Scientist: The target is a DUF721 domain-containing protein from a Deltaproteobacteria bacterium: MTKKRYNISSVKPAYSIISEVMGSSPWIKDGMTLGAILNNWELIAGDNHKSLKPVELKNGKLLIQVPDSVWLNDVQYYKEDLRTKINQFLGSEIVKELKFYIK

The starting nanobody, numbered sequentially, is: EVQLVESGGGLVQAGGSLGLSCSASGLSISVNIMGWYRQAPGKQREFVARITVIGETDYADTVKGRFTISRDNAKNTVYLQMNSLKPEDTAVYYCSSTNINKEEYWGQGTLVTVSS

Modelled complex:
Amino acid sequence: MTKKRYNISSVKPAYSIISEVMGSSPWIKDGMTLGAILNNWELIAGDNHKSLKPVELKNGKLLIQVPDSVWLNDVQYYKEDLRTKINQFLGSEIVKELKFYIK
Amino acid sequence: EVQLVESGGGLVQAGGSLGLSCSASGLSISVNIMGWYRQAPGKQREFVARITVIGETDYADTVKGRFTISRDNAKNTVYLQMNSLKPEDTAVYYCSSTNINKEEYWGQGTLVTVSS
């Protein structure tokens, strides 16, 4: 249901052009979404923000680096809670799946 | 203390325009889902518009194409531009904020009256 929307007042052209690019390009939206997640990662991930590192969002899949196999096992117990919190922050169900890997 | 304060309501002729503002204090709108709702006499409160942290917007079908939600994070203020107003838009308009913990905050509302 996302539509191109204009800021307050009658100044439309620049905002309309930006909105059209965002609406027609899923990879731009993914990049902006990943940026918002990264910029607010401490708020979202709490104490785990230094150990978990989001690196890529594509087609609803958020790829997150973990430090080792102990962390990989541990995240399985709270990954759904984390996914829910990310989507609550974003305001919609953008992240459909979390994928974890060891760097 | 969190406060959301709406302003800009008033009397306007059908077909006219009106801009509403919602100033926030005690929270940062940049990390919250911000929205507008309205309640007409004798009706339930209904969704009007919302804007997400990443700038995605959503509108009730009855206002699409006429209303525009926006925000200015530097002023900690959310706006609702209402164009092509109709008498059915008459309502008290409420600003809302929802944080990452699903906590909701509401303003006291501003009355918009659209006369024929």
């Amino acid at each position: 249901m996302t539509k191109k929307r204009y800021n307050i007042s009658s100044v439309k052209p620049a905002y309309s052009i930006i909105s059209e690019v965002m609406g027609s390009s899923p990879w731009i939206k993914d990049g902006m979404t990943l940026g918002a997640i990264l910029n607010n990662w401490e708020l979202i991930a709490g104490d785990n923000h230094k150990s978990l590192k989001p690196v890529e969002l594509k087609n609803g899949k958020l790829l997150i680096q973990v430090p080792d196999s102990v962390w990989l096992n541990d995240v399985q117990y709270y990954k759904e809670d984390l996914r829910t919190k990310i989507n609550q922050f974003l305001g919609s169900e953008i992240v459909k799946e979390l994928k974890f890997y060891i760097k | 203390e969190v406060q959301l304060v709406e302003s800009g309501g008033g009397l306007v002729q059908a077909g006219g325009s009106l801009g509403l503002s919602c100033s926030a204090s005690g929270l940062s709108i940049s990390v919250n889902i911000m929205g507008w709702y309205r309640q007409a006499p004798g009706k339930q409160r209904e969704f009007v518009a919302r804007i997400t942290v990443i700038g995605e917007t959503d509108y009730a079908d009855t206002v699409k194409g006429r209303f525009t939600i926006s925000r200015d994070n530097a002023k900690n203020t959310v706006y609702l531009q209402m164009n092509s107003l109709k008498p059915e838009d008459t309502a008290v308009y409420y600003c809302s904020s929802t944080n990452i913990n699903k906590e909701e905050y509401w303003g006291q509302g501003t009355l918009v009256t659209v006369s024929s």

Colleague: All structures and outcomes here are computed predictions, not measurements.

Scientist: The first trial is I33Q/T57F. The binder's I33, in CDR1, rests on target G91, while T57 in CDR2 has no steady partner. Do we lose affinity?

Colleague: Yes, predicted affinity falls sharply, and no reliable pose emerges. Polar glutamine may suit that spot poorly, or phenylalanine may be too bulky. The starting design remains our reference.

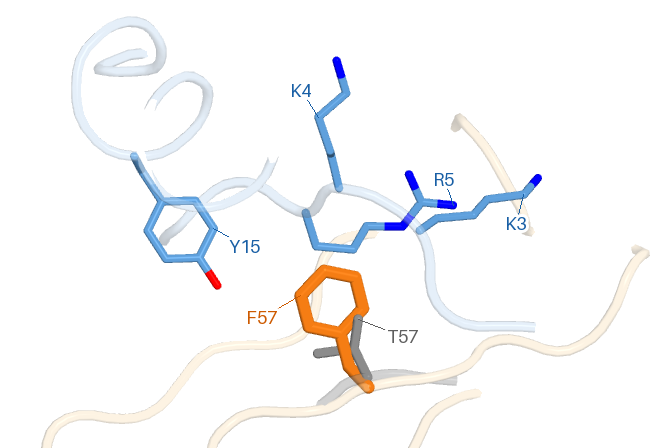
T57F overlaid on the earlier pose near target R5 and Y15, with the old side chain gray, the new orange and target residues blue. Dashes in these pictures mark polar contacts in a single prediction; the discussion ignores those that don't recur across predictions.

Scientist: In I33S/T52I/I100Y, the original I33 and T52 touch target G91, and CDR3's I100 meets target I44, K85 and F89. What happens to the bound state?

Colleague: It is predicted to be greatly destabilised, with no dependable placement. Tyrosine may overfill I100's largely hydrophobic site, though three contacting residues change together.

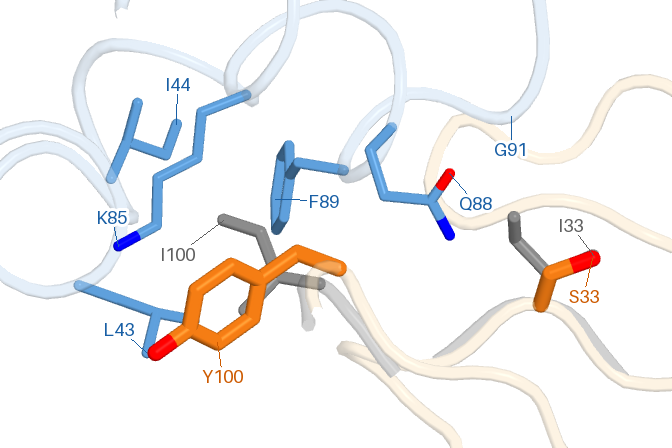
I100Y and I33S overlaid on the earlier pose, near target I44, F89 and G91.

Scientist: Take V31Q/G55F/K102Q. V31 in CDR1 touches target L43 and F89, G55 in CDR2 has no stable contact, and K102 in CDR3 lies against target Q88. Does this variant outperform the reference?

Colleague: Yes, it is predicted to bind better, and becomes the reference. Q31 keeps L43 and hydrogen-bonds to target N40, F55 covers target Y15, I18 and M32, and Q102 keeps Q88. The pose shifts: binder D72 reaches Y15, N101 hydrogen-bonds to target K85, and N99 loses its backbone bond to Q88. Burying hydrophobic surface under the ring plausibly helps, but no substitution is isolated.

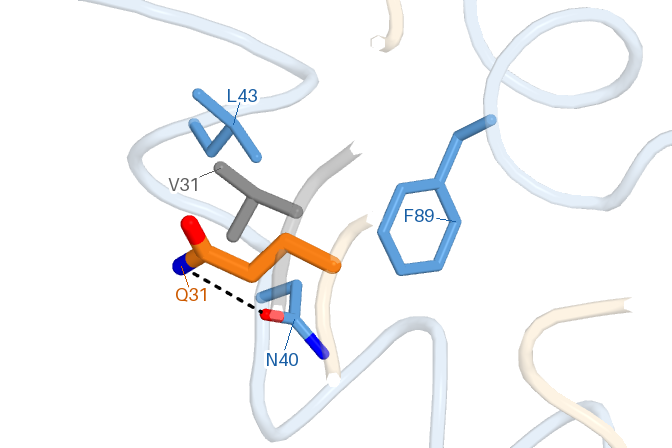
V31Q beside target N40, L43 and F89.

Scientist: F55L/I100M alters that ring and I100, now against target L43, I44, K85 and F89. Does it cost affinity?

Colleague: Yes, a great deal in the prediction. L55 trades the hydrophobic patch for a backbone hydrogen bond to target S19, and M100 loses I44. The binder moves, dropping its D72 and N101 contacts. Both sites seem to need shape as well as hydrophobicity.

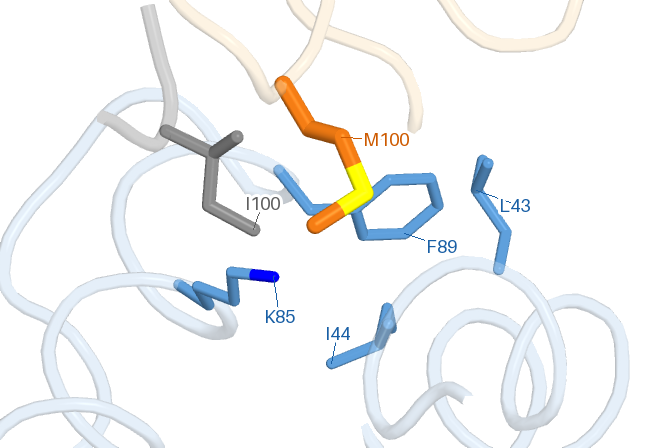
I100M among target L43, I44, K85 and F89.

Scientist: V53 in CDR2 sits on target F89 and L90, and Q102 on target Q88. How does V53P/Q102R affect the bound state?

Colleague: The modelled complex is severely destabilised, its pose uncertain. Proline could distort CDR2, though arginine may contribute.

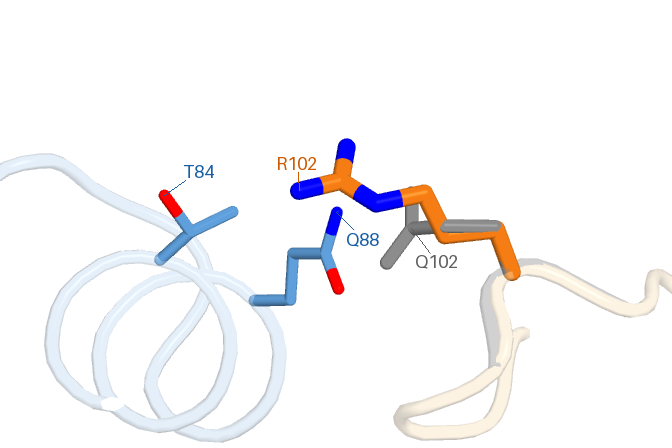
Q102R overlaid on the earlier pose, near target T84 and Q88.

Scientist: For S28T/Q31P/N101Y, S28 has no regular partner, while Q31 and N101 hydrogen-bond to target N40 and K85. Does it outperform the reference?

Colleague: No, it is predicted to underperform. T28 stays unengaged, P31 only grazes target N40 and F89, and Y101 brushes target L43. The pose shifts and I100 leaves K85. Losing both hydrogen bonds is a likely cause.

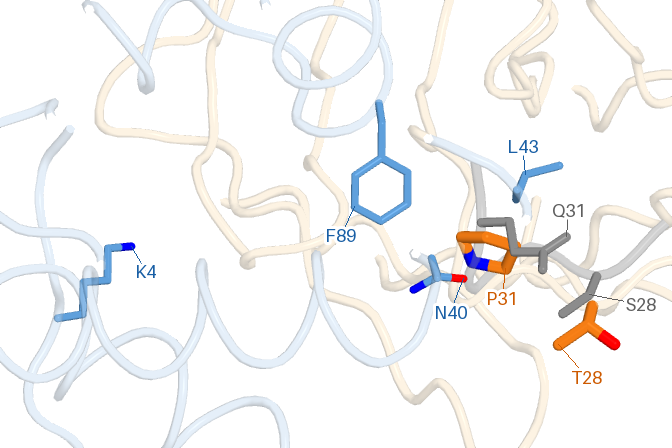
Q31P and S28T with target N40, L43 and F89.

Scientist: V53I/F55G changes the valine on target F89 and L90 and the ring on target Y15, I18 and M32. Do we lose affinity?

Colleague: Yes, computed affinity drops steeply, without a credible pose. Glycine gives up the ring's packing, and isoleucine may crowd the valine's site.

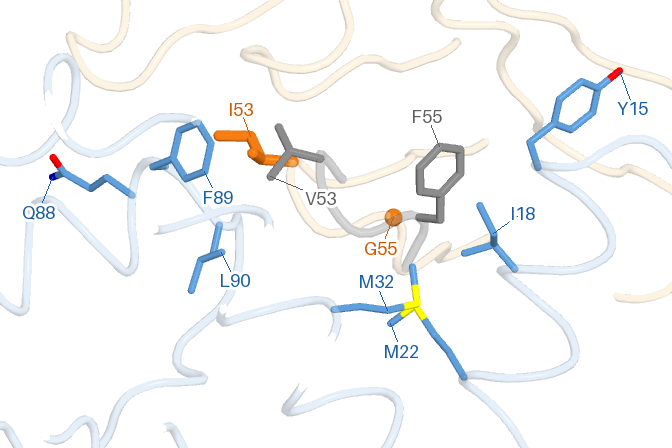
F55G and V53I overlaid on the earlier pose, near target Y15, I18 and F89.

Scientist: With L27Y/Q31T/I33M, L27 has no steady contact, Q31 meets target N40 and L43, and I33 meets target G91. How does the bound state fare?

Colleague: It is predicted to be far less stable. Y27 finds no partner, T31 touches L43 and target F89 but loses the N40 bond, and M33 skims G91, which binder T52 reaches as the pose shifts. Threonine is probably too short to replace glutamine's bond.

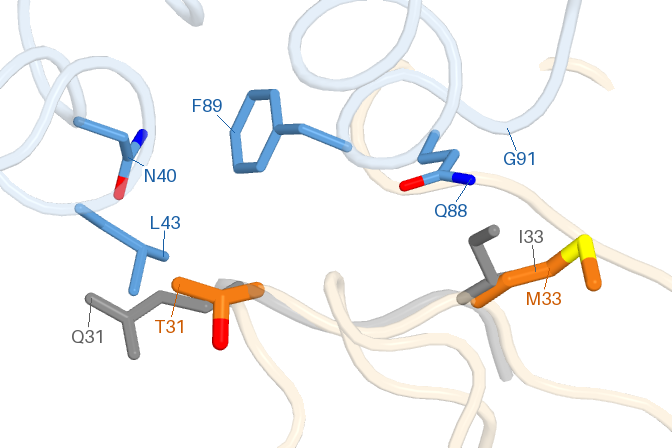
Q31T and I33M near target N40, L43 and G91.

Scientist: L27K/V53F changes the unengaged L27 and the valine against target F89 and L90. Does it beat the reference?

Colleague: No, predicted binding is far poorer, and the placement is unreliable. An aromatic ring may not fit where valine does.

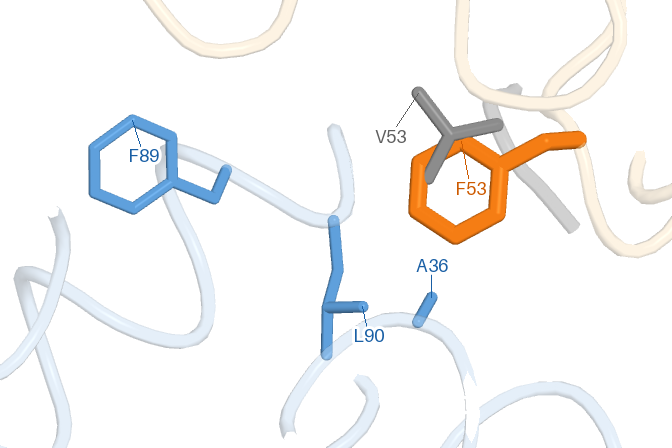
V53F near target A36, F89 and L90.

Scientist: L27N/N32W/I33L is all in CDR1, and only I33 has a steady partner, target G91. Does affinity suffer?

Colleague: Yes, heavily in the model, and no pose is trustworthy. These changes might reshape the loop, but contacts cannot tell us.

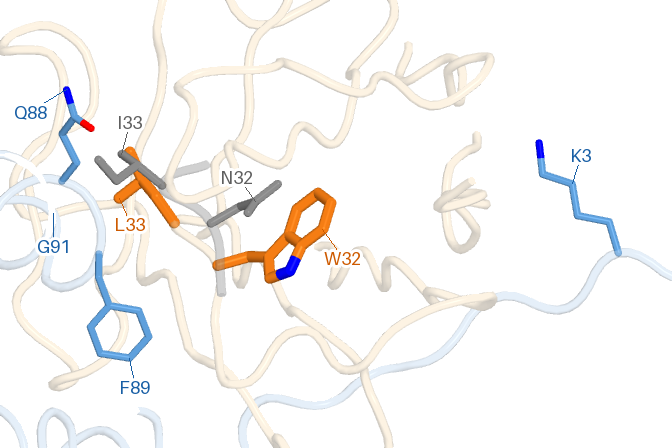
I33L and N32W near target Q88, F89 and G91.

Scientist: In N32F/I54V/Y105N, CDR2's I54 nestles against target M22, T33 and I94, while the other two lack stable contacts. What is the impact on the bound state?

Colleague: A large predicted destabilisation. V54 keeps only T33, F32 and N105 stay unengaged, and the pose shifts, bringing binder T52 onto target G91. Valine, one carbon smaller, seems to underfill this hydrophobic site.

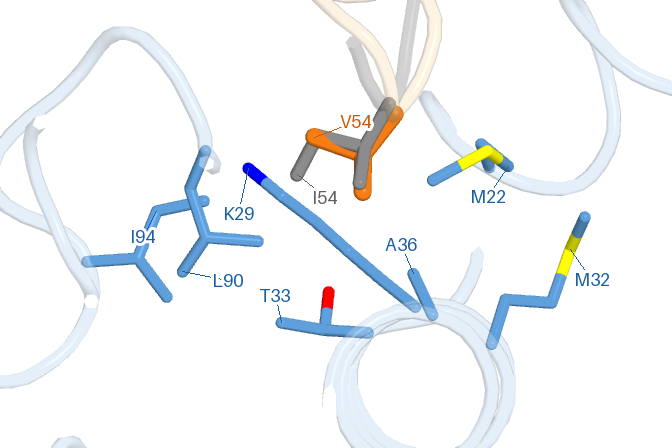
I54V among target M22, T33 and I94.

Scientist: I33L/S97R changes the residue on target G91 and a CDR3 serine with no steady partner. Does it outperform the reference?

Colleague: No, it falls far behind in predicted binding, with no settled pose. Leucine's different branching or arginine's bulk could be responsible.

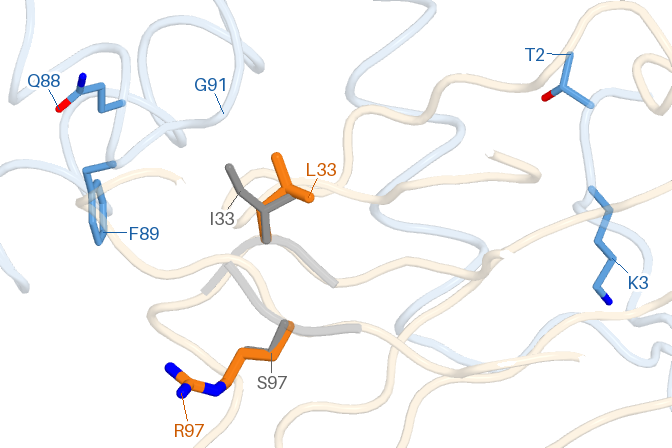
I33L and S97R near target Q88, F89 and G91.

Scientist: For I29D/R50E/I54V, I29 is unengaged, R50 in CDR2 hydrogen-bonds to the backbone of target G91, and I54 touches target M22, T33 and I94. Do we lose affinity?

Colleague: Yes, expected affinity plunges, and the pose is unresolved. Glutamate cannot donate arginine's hydrogen bond, and position 54 shrinks again, so either may matter.

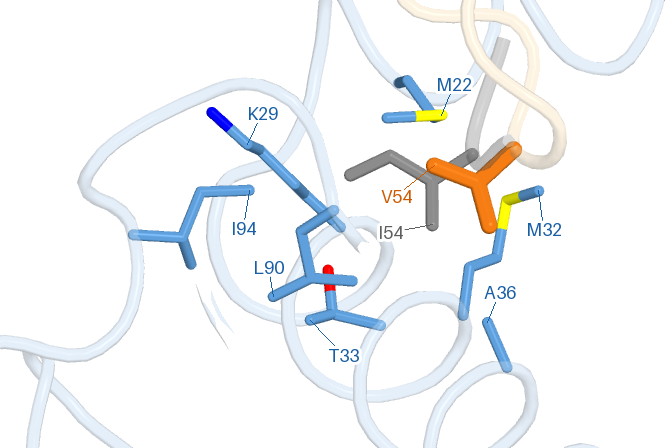
I54V overlaid on the earlier pose, near target M22, T33 and I94.

Scientist: N32Y/F55G changes the unengaged N32 and the ring on target Y15, I18 and M32. How does the bound state respond?

Colleague: It is strongly destabilised in the prediction, with no convincing arrangement. Every trial removing F55 has fared badly, which suggests the ring matters, although it never changes alone.

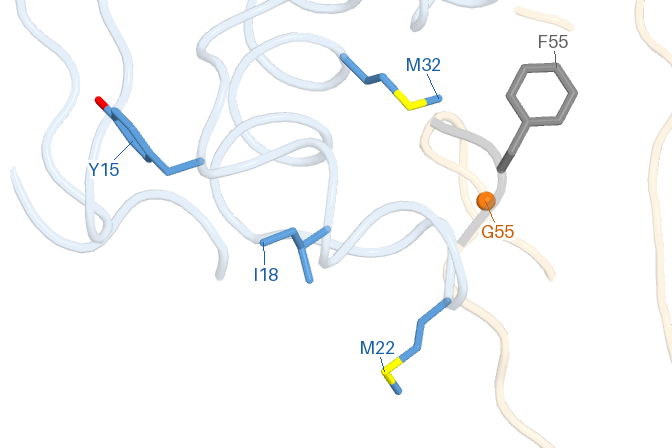
F55G near target Y15, I18, M22 and M32.

Scientist: Q31Y/Q102V replaces the glutamine on target N40 and L43 and the one on target Q88. Does it bind better than the reference?

Colleague: No, far worse by prediction, and it cannot be placed reliably. Tyrosine may not reproduce the N40 bond, and valine may not reach Q88.

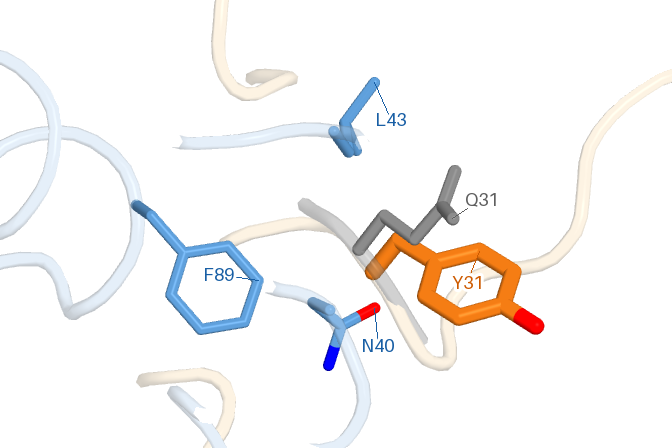
Q31Y beside target N40, L43 and F89.

Scientist: In I33V/E104T, I33 touches target G91, and E104 in CDR3 has no steady partner. Do we lose affinity?

Colleague: No, we gain predicted affinity, and this becomes the reference. V33 lightly touches target L90 and G91, and T104 stays unengaged. The pose shifts, with binder T52 meeting G91 and D72 leaving target Y15. Contacts hardly explain the gain, since T52 does the same in poorer variants. Valine keeps isoleucine's beta branch, which may matter, but so may removing a charge.

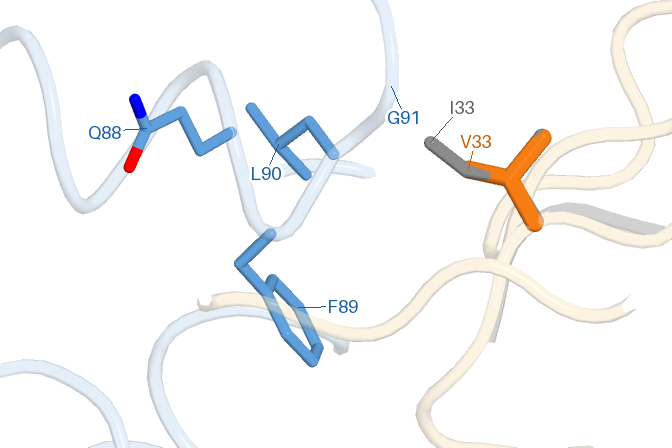
I33V near target F89, L90 and G91.

Scientist: T52V/V53I changes neighbours resting on target G91 and on target F89 and L90, respectively. What becomes of the bound state?

Colleague: The prediction is a major destabilisation, with no clear pose. Threonine's hydroxyl may support the loop, or position 53 may have no spare room.

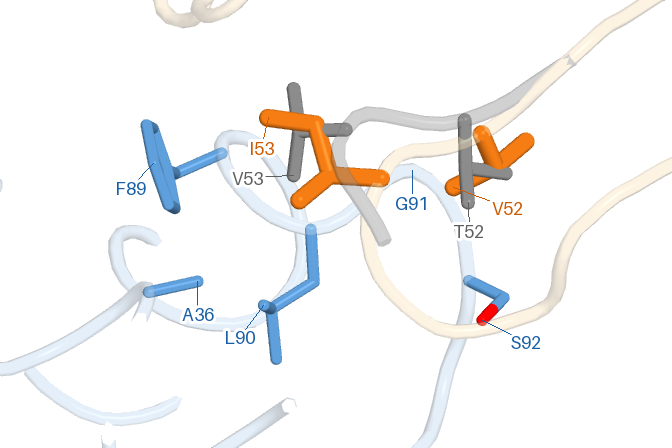
V53I and T52V overlaid on the earlier pose, near target F89, L90 and G91.

Scientist: With V53G/T57N, V53 sits on target F89 and L90, and T57 just brushes target S19. Does it outperform the reference?

Colleague: No, predicted binding is much weaker, and the pose is doubtful. Glycine removes the packing side chain. Larger, smaller and cyclic replacements have all accompanied losses, suggesting a close fit for valine.

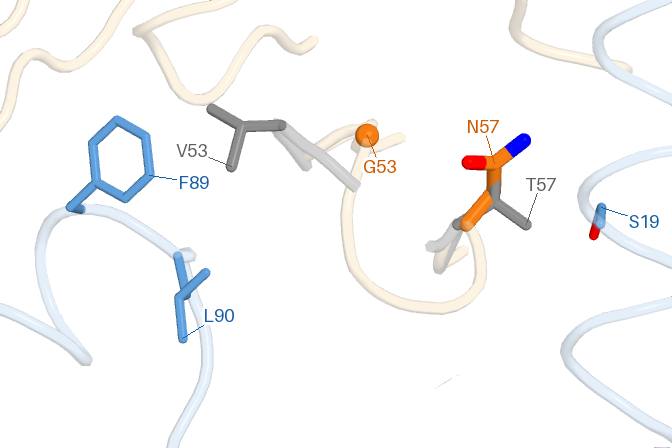
V53G and T57N overlaid on the earlier pose, near target S19, F89 and L90.

Scientist: Which design is best overall?

Colleague: The one carrying V31Q/I33V/G55F/K102Q/E104T. It is predicted to bind far better than the start, with moderate confidence in its interface: EVQLVESGGGLVQAGGSLGLSCSASGLSISQNVMGWYRQAPGKQREFVARITVIFETDYADTVKGRFTISRDNAKNTVYLQMNSLKPEDTAVYYCSSTNINQETYWGQGTLVTVSS

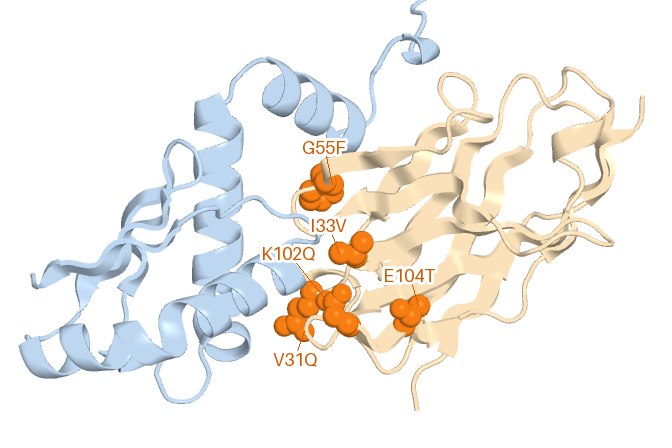
The final complex, target pale blue and binder pale orange, with changed side chains as orange spheres.

Scientist: So what does this target want from a binder?

Colleague: The predictions favor closely fitted hydrophobic side chains against its helices: V53 on target F89 and L90, I54 on target M22, T33 and I94, and I100 on target L43, I44, K85 and F89. They also favor a ring at 55, which ends up on target I18, while framework residues T68 and S70 cover target Y15.

Around these they favor polar partners: Q31 bonding to target N40, N101 to target K85, and R50 to the target's G91 backbone. E56 forms a salt bridge with target K29 and a hydrogen bond with target S92, and Q102 rests on target Q88. Beside target G91, compact, beta-branched V33 and T52 appear to suit.

Substitutions always come in groups, so individual credit is uncertain. Still, the predictions argue against resizing 53, shortening 54, removing the ring at 55, replacing I100, reversing the charge at 50, or putting aromatics at 32.